Researcher: A lone tyrosine stands out among the lysines and arginines at this site on an OsmC family protein. The binder is a 71-residue minibinder.

The target sequence is: MKAKISWLEGMCFEGVSESGHKIVLDGTNPGQGASPMEHVLLGAGGCSAIDVVSILEKGRQAITGCEAELNAERAENPPRVFTRIHLHFVVTGRELSEKQVARAVELSMKKYCSVIKMLEKAVEISSSFDIREA

The starting binder is: NPSGKPSPEAQAILRRLRKLAKAVAEATGNMKALKRINLLLDDAERESDPTSVSISIDLITDAIEEVIENQ

Backbone model:
């Protein structure tokens, strides 16, 4: 896997993935784009939410929406790494099985989310979920 | 995206799960659960992505175990 980061101006950079998708990273907050740490956090949430949706669809659950709300803590001292990340999933659908939703979250966190499996070696990971009727 | 098949190893696992699901359904009398599990098996047999097949195997295994636990 390859990617390229190019300086634009100030603390603002452009990232390009191997697939040609572009993002903006900014060391200034607020700035012209999310910070590098914000992109890491969004990557964790996105990876795990993709799993939750995919697993529920394969289980033939009538899912219509999924949100992952992330809350992270950082160390006080540089390099101010993430120390804790909590992922709260809000899953919307029709007559969703609570057992299957809980299992989908568990399977993502424990087995399938590559980003979470990587981060958990250095970061305390926790998760929760709510179900909403569509 | 091709509607390929699972690897030979995964196909062997799915065949064993299909036999197990049938045996468990017959032993418990839960033929409704067998119908649902067979749908998951049929879906899994059309998957070529290894991660997708792995997820399907986990879900099928869970469904069979649930039938056993609800005795």
């Amino acid at each position: 896997m390859k990617a390229k980061i190019s300086w634009l101006e100030g603390m603002c950079f452009e990232g390009v993935s191997e697939s040609g998708h572009k993002i903006v990273l900014d060391g200034t907050n607020p700035g012209q784009g999310a910070s590098p740490m914000e992109h890491v956090l969004l990557g964790a949430g996105g990876c795990s939410a993709i799993d939750v949706v995919s697993i529920l669809e394969k289980g033939r659950q009538a899912i219509t929406g999924c949100e992952a709300e992330l809350n992270a803590e950082r160390a006080e001292n540089p390099p101010r790494v993430f120390t804790r990340i909590h992922l709260h999933f809000v899953v919307t659908g029709r007559e969703l099985s609570e057992k299957q939703v809980a299992r989908a979250v568990e399977l993502s966190m424990k087995k399938y989310c590559s980003v979470i499996k990587m981060l958990e070696k250095a970061v305390e990971i926790s998760s929760s979920f709510d179900i909403r009727e569509a | 995206n091709p509607s390929g098949k699972p690897s030979p190893e995964a196909q062997a696992i799915l065949r064993r799960l299909r036999k197990l699901a049938k045996a468990v359904a017959e032993a418990t009398g839960n033929m409704k659960a067998l119908k649902r599990i067979n749908l998951l098996l049929d879906d899994a047999e059309r998957e070529s992505d290894p991660t997708s097949v792995s997820i399907s195997i986990d879900l099928i295994t869970d469904a069979i175990e649930e039938v056993i636990e609800n005795q």

How do the two meet?

Modeller: All the structures and binding effects here are predicted by computation, not measured in a laboratory. The binder's third helix lies against that tyrosine, target Tyr112, and against target Ile55 and Lys58, while its acidic residues pair with target Lys99, Arg103 and Lys111. Its second helix meets target Gly59 and Arg60. Each trial edits the best binder so far, the template, and is compared with it.

Researcher: What happens with Leu39 to Met, in the binder's second helix?

Modeller: Predicted binding is about the same, so the template stays. Methionine rests against target Arg60 as leucine does, although neighbouring binder Leu40 loses its contact with that arginine. One medium-sized nonpolar side chain seems to stand in for the other.

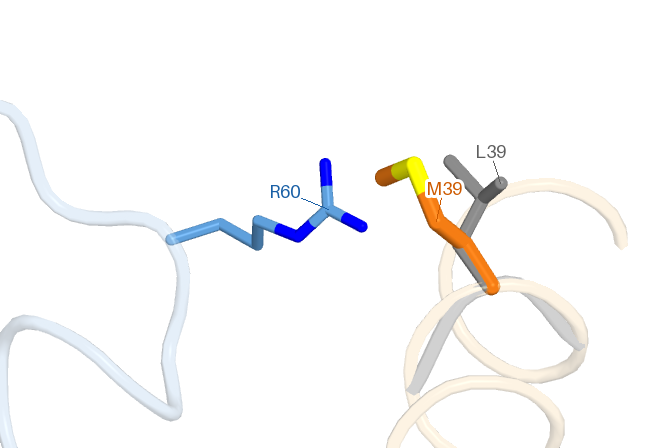
Binder Leu39 to Met beside target Arg60, with the old side chain gray, the new one orange and the target blue. These views use one predicted model apiece and draw its polar contacts as dashes; the discussion ignores those that don't recur across predictions.

Researcher: And next door, Leu40 to Glu?

Modeller: Predicted affinity falls, and leucine stays. Leucine covers target Gly59 and Arg60, whereas glutamate trades that packing for a salt bridge to Arg60. Binder Ser52 and Ser56 also gain hydrogen bonds to target Lys58. These polar gains apparently do not repay the lost packing, perhaps because exposed charges are already well served by water.

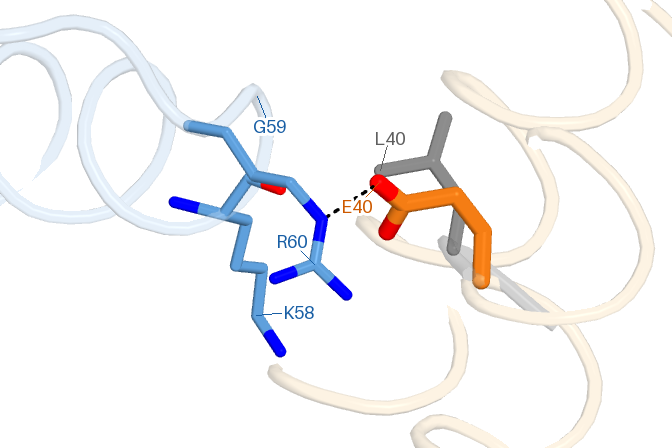
Binder Leu40 to Glu, with target Lys58, Gly59 and Arg60.

Researcher: What about Leu59 to Val, in the third helix?

Modeller: The predicted effect is positive, and Val59 enters the template. Leucine presses against target Ile55 and Lys58, while the shorter valine only grazes them and Gly59. Elsewhere, binder Asp62 settles against target Arg103, binder Glu69 takes over from Glu66 in pairing with target Lys99, and binder Thr51 loses contact with target Tyr112. A smaller side chain may let the whole helix seat more comfortably.

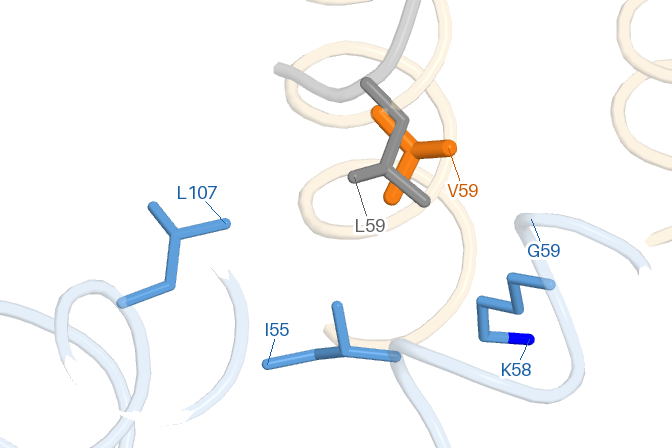
Binder Leu59 to Val, with target Ile55, Lys58, Gly59 and Leu107.

Researcher: How does Asp58 to Glu fare, one residue earlier?

Modeller: Predicted binding is weaker, so aspartate remains. Both side chains touch target Leu107, pair with Lys111 and hydrogen-bond to Tyr112. Glutamate adds a salt bridge to target Arg103, and binder Thr51 and Val59 gain packing. However, binder Ser54 and Ile55 lose their backbone hydrogen bonds with target Tyr112. The extra methylene probably disturbs the fit around the tyrosine.

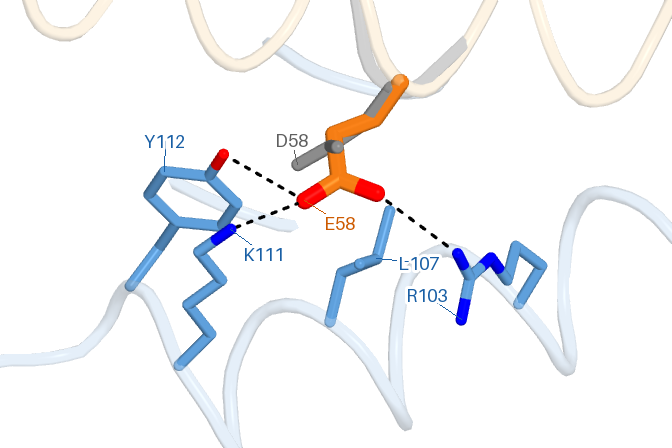
Binder Asp58 to Glu, with target Arg103, Leu107, Lys111 and Tyr112.

Researcher: Back in the second helix, what does Leu40 to His do?

Modeller: Predicted affinity falls sharply, and the edit is dropped. Histidine lies against target Gly59 and Arg60 just as leucine does, and binder Val59 gains contact with target Lys58, so the contacts do not explain the loss. Taken with the glutamate trial, it suggests that this position prefers a nonpolar side chain.

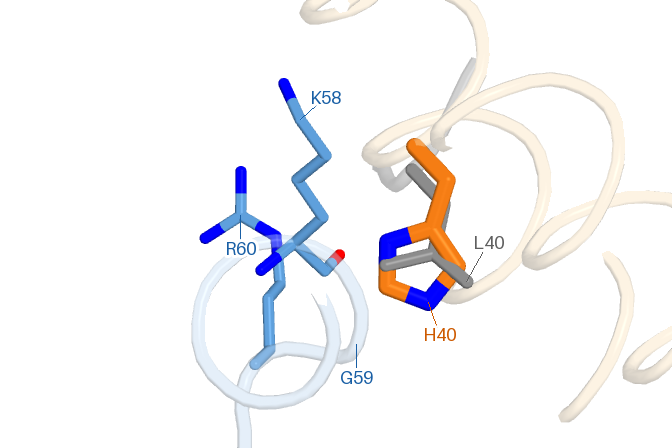
Binder Leu40 to His, with target Lys58, Gly59 and Arg60.

Researcher: What comes of Val59 to Ile, in the third helix?

Modeller: The predicted effect is negative, so valine stays. Isoleucine sits firmly against target Ile55, Lys58 and Gly59, which valine only brushes, and binder Thr51 regains target Tyr112. Yet both leucine and isoleucine trail valine. The likely reading is that room is limited here, and an extra carbon costs more than its contacts return.

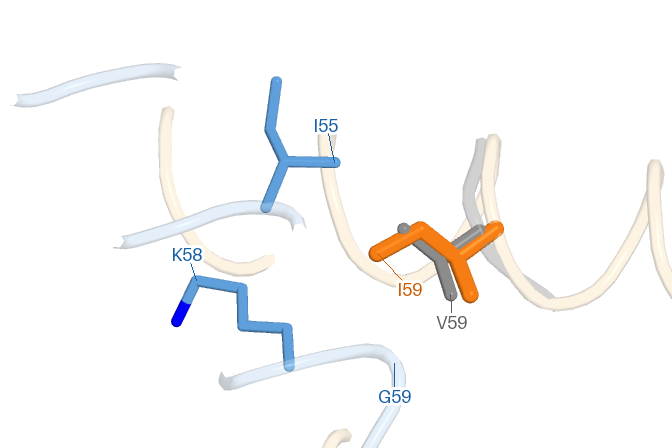
Binder Val59 to Ile, with target Ile55, Lys58 and Gly59.

Researcher: And Asp62 to Phe, a turn further along?

Modeller: Predicted affinity hardly moves, and the template keeps aspartate. The ring gives up the salt bridge to target Arg103 and instead lies across Lys99, Gln100 and Arg103, while binder Glu69 loses its pairing with target Lys99. New packing may roughly offset the lost charge pairs.

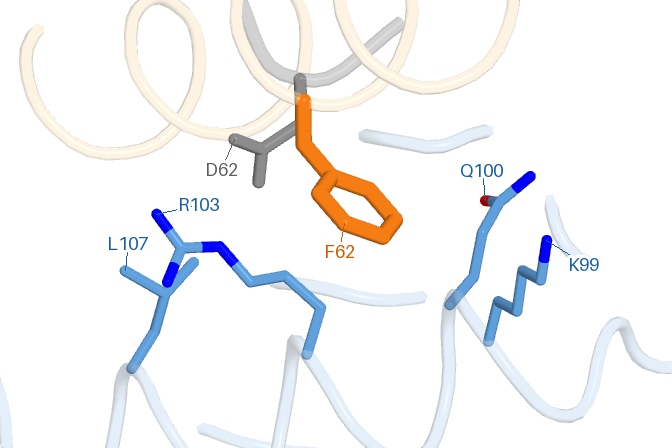
Binder Asp62 to Phe, with target Lys99, Gln100, Arg103 and Leu107.

Researcher: What about Glu66 to Asp, toward the end of that helix?

Modeller: The predicted effect is neutral, so Glu66 remains. Glutamate scarcely reaches target Lys99, whereas aspartate forms a salt bridge with it, and binder Thr51 again meets target Tyr112. Since binder Glu69 already pairs with that lysine, another partner may add little.

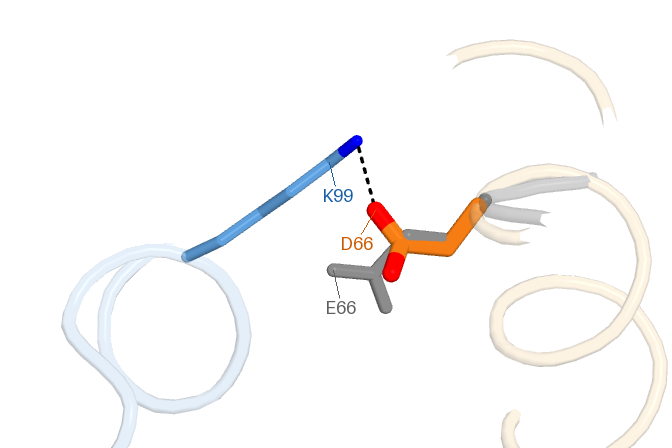
Binder Glu66 to Asp, with target Lys99.

Researcher: How does the second helix take Leu39 to Trp?

Modeller: Predicted binding weakens, and leucine is retained. Both residues lean on target Arg60, and no other contact changes to account for the result. The large, rigid indole may simply be harder to accommodate.

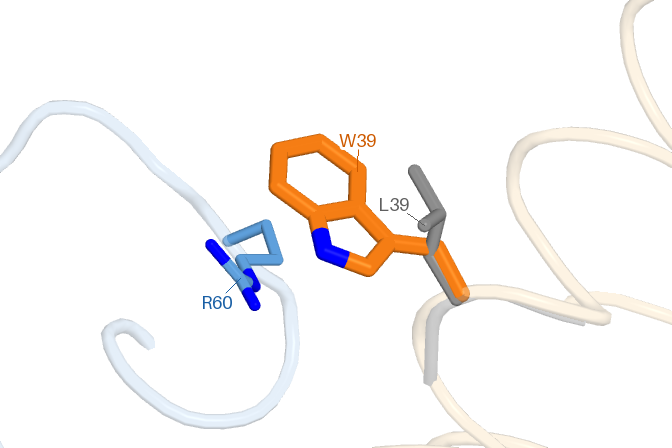
Binder Leu39 to Trp, with target Arg60.

Researcher: And Leu39 to Gln, at the same spot?

Modeller: There is no appreciable change in predicted binding, and the template stands. Glutamine makes only glancing contact with target Arg60, so leucine's closer packing there appears to contribute little.

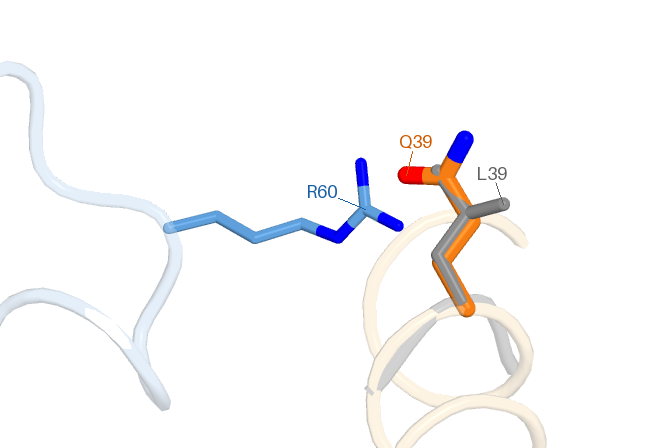
Binder Leu39 to Gln, with target Arg60.

Researcher: What does Arg36 to Tyr do, a turn earlier?

Modeller: Predicted affinity rises, and Tyr36 joins Val59 in the template. Going into this trial, the arginine merely skims target Gln100. Tyrosine lies against target Gly59 and hydrogen-bonds to both its backbone and Gln100, while binder Thr51 regains target Tyr112. Glycine leaves its backbone accessible, which plausibly suits a flat ring bearing a hydroxyl. Removing a positive charge near this basic surface may also help.

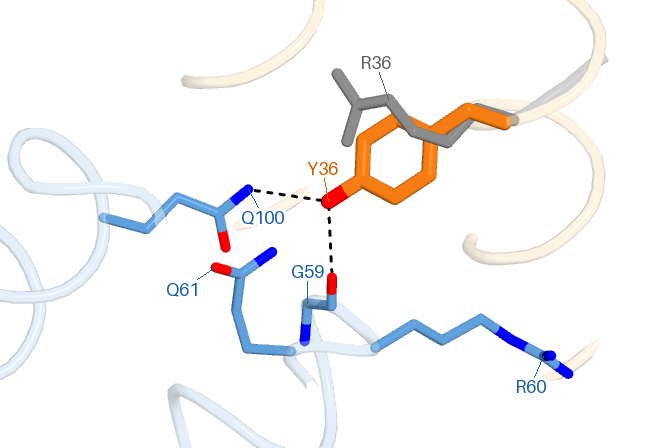
Binder Arg36 to Tyr, with target Gly59, Arg60, Gln61 and Gln100.

Researcher: What follows from Tyr36 to Met?

Modeller: Weaker predicted binding, so tyrosine stays. Methionine rests on target Arg60, giving up the packing on Gly59 and the hydrogen bonds to Gly59 and Gln100. It is uncharged too, which suggests that tyrosine's ring and hydroxyl offer something beyond charge removal.

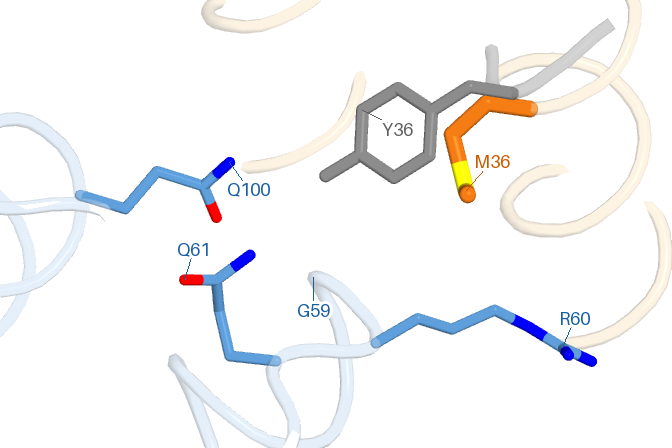
Binder Tyr36 to Met, with target Gly59, Arg60, Gln61 and Gln100.

Researcher: With Tyr36 in place, how does Glu66 to Asp fare in the third helix?

Modeller: Predicted affinity again holds level, and the edit is not kept. Aspartate both touches target Lys99 and forms a salt bridge with it, where glutamate is only just in reach. On either template, this extra charge pair brings no evident benefit.

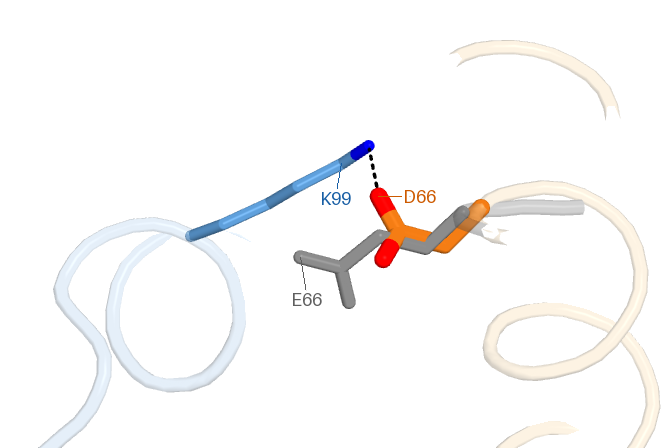
Binder Glu66 to Asp, with target Lys99.

Researcher: And Asp58 to Glu on this template?

Modeller: Once more the predicted effect is negative, and Asp58 stays. Glutamate keeps the pairing with target Lys111 and adds Arg103, but the backbone hydrogen bonds linking binder Ser54 and Ile55 to target Tyr112 disappear, as does Ser54's packing against the ring. The repeat supports the idea that this arrangement matters more than an added salt bridge.

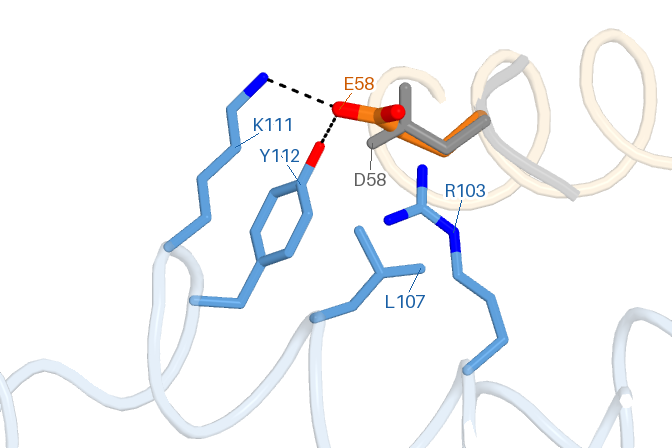
Binder Asp58 to Glu, with target Arg103, Leu107, Lys111 and Tyr112.

Researcher: What about Ser56 to Phe, also in the third helix?

Modeller: Predicted binding is stronger, and Phe56 is carried forward. Serine hardly meets target Lys58, whereas phenylalanine packs against it. The lysine loses its salt bridge with binder Glu47 and its hydrogen bond with binder Ser52. Lysine has a long hydrocarbon stem, and covering it with a ring may be worth more than those polar links.

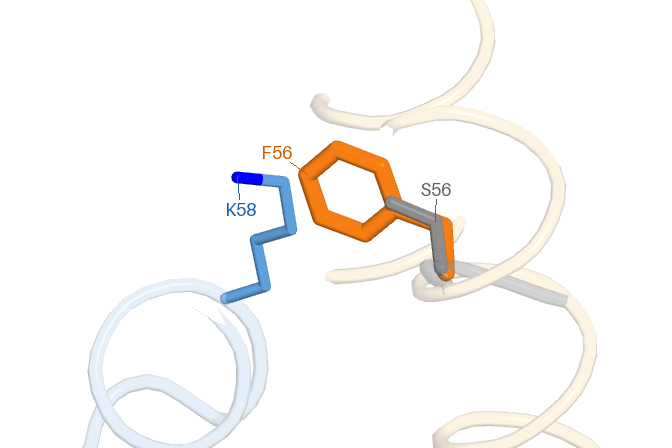
Binder Ser56 to Phe, with target Lys58.

Researcher: And Ser52 to Leu, a turn before it?

Modeller: Predicted affinity falls, so serine remains. Leucine turns a faint contact with target Lys58 into real packing, which does not explain the decline. With binder Phe56 already there, more bulk may be redundant, or serine may better suit the start of the helix.

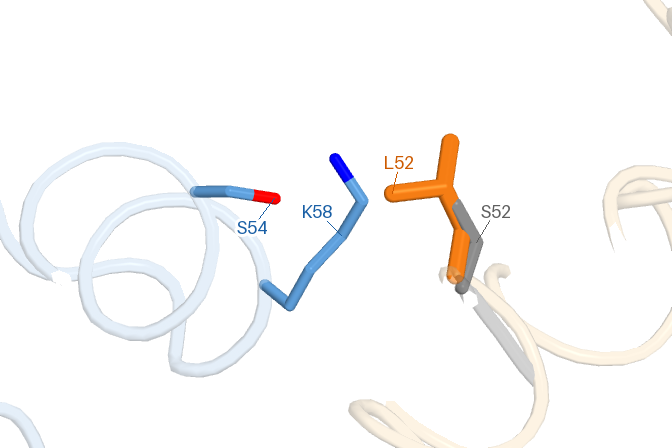
Binder Ser52 to Leu, with target Ser54 and Lys58.

Researcher: What happens with the binder's Ile55 to Val, in the same helix?

Modeller: Predicted binding is essentially unchanged, and the template keeps isoleucine. Valine preserves the packing against target Ile55, Lys58 and Tyr112, along with the backbone hydrogen bond to Tyr112. Either branched side chain seems sufficient.

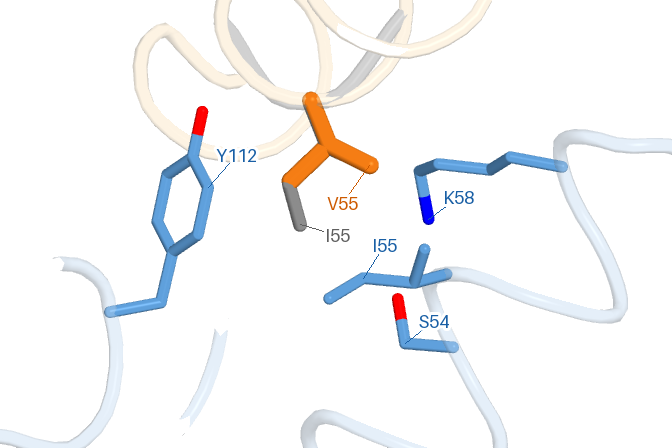
Binder Ile55 to Val, with target Ser54, Ile55, Lys58 and Tyr112.

Researcher: And Leu39 to Val, in the second helix?

Modeller: The predicted effect is negligible, so leucine stays. Valine still contacts target Arg60. As with methionine and glutamine, the position appears tolerant of side chains smaller than tryptophan.

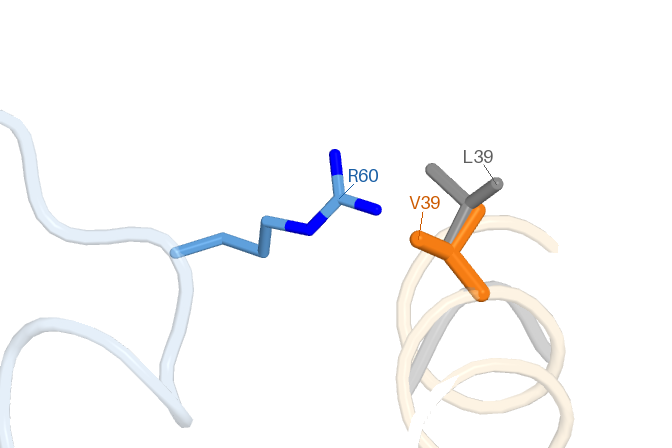
Binder Leu39 to Val, with target Arg60.

Researcher: Which design comes out best overall?

Modeller: The one carrying Leu59 to Val, Arg36 to Tyr and Ser56 to Phe. Its predicted binding is far stronger than that of the start, and its interface is modelled with confidence.

Its sequence is: NPSGKPSPEAQAILRRLRKLAKAVAEATGNMKALKYINLLLDDAERESDPTSVSIFIDVITDAIEEVIENQ

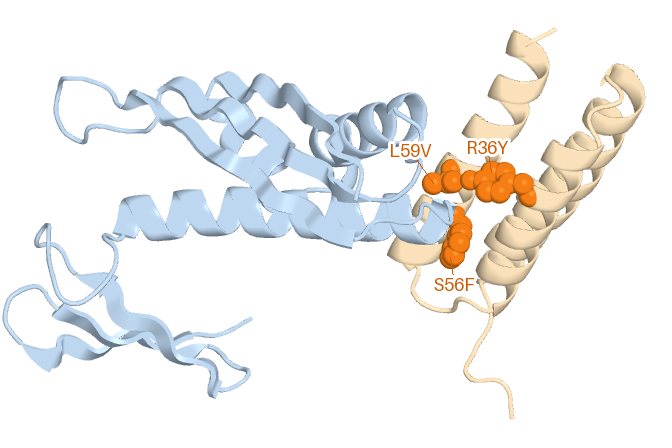
The whole final complex, with the target pale blue, the binder pale orange and the side chains that differ from the start as orange spheres.

Researcher: So what does this target want from a binder?

Modeller: The predictions favor a close fit around target Tyr112, supplied by binder Thr51, Ser54, isoleucine or valine at 55, and the short acid Asp58, which also pairs with target Lys111. They favor tyrosine at binder position 36 to link target Gly59 and Gln100, phenylalanine at 56 against target Lys58, nonpolar leucine at 40 over target Gly59 and Arg60, and a compact valine at 59.

Binder Asp43, Asp62 and Glu69 complement target Arg60, Arg103 and Lys99, although no trial edits Asp43 or Glu69, and phenylalanine serves about as well at 62. Binder positions 39 and 66 also allow some variation.

The choices to avoid on the binder are glutamate and especially histidine at 40, the longer acid at 58, leucine or isoleucine at 59, tryptophan at 39, methionine or arginine at 36, and leucine at 52 alongside Phe56. Although the site is rich in positive charge, the predictions favor well-placed rings and side chains of fitting size over extra salt bridges.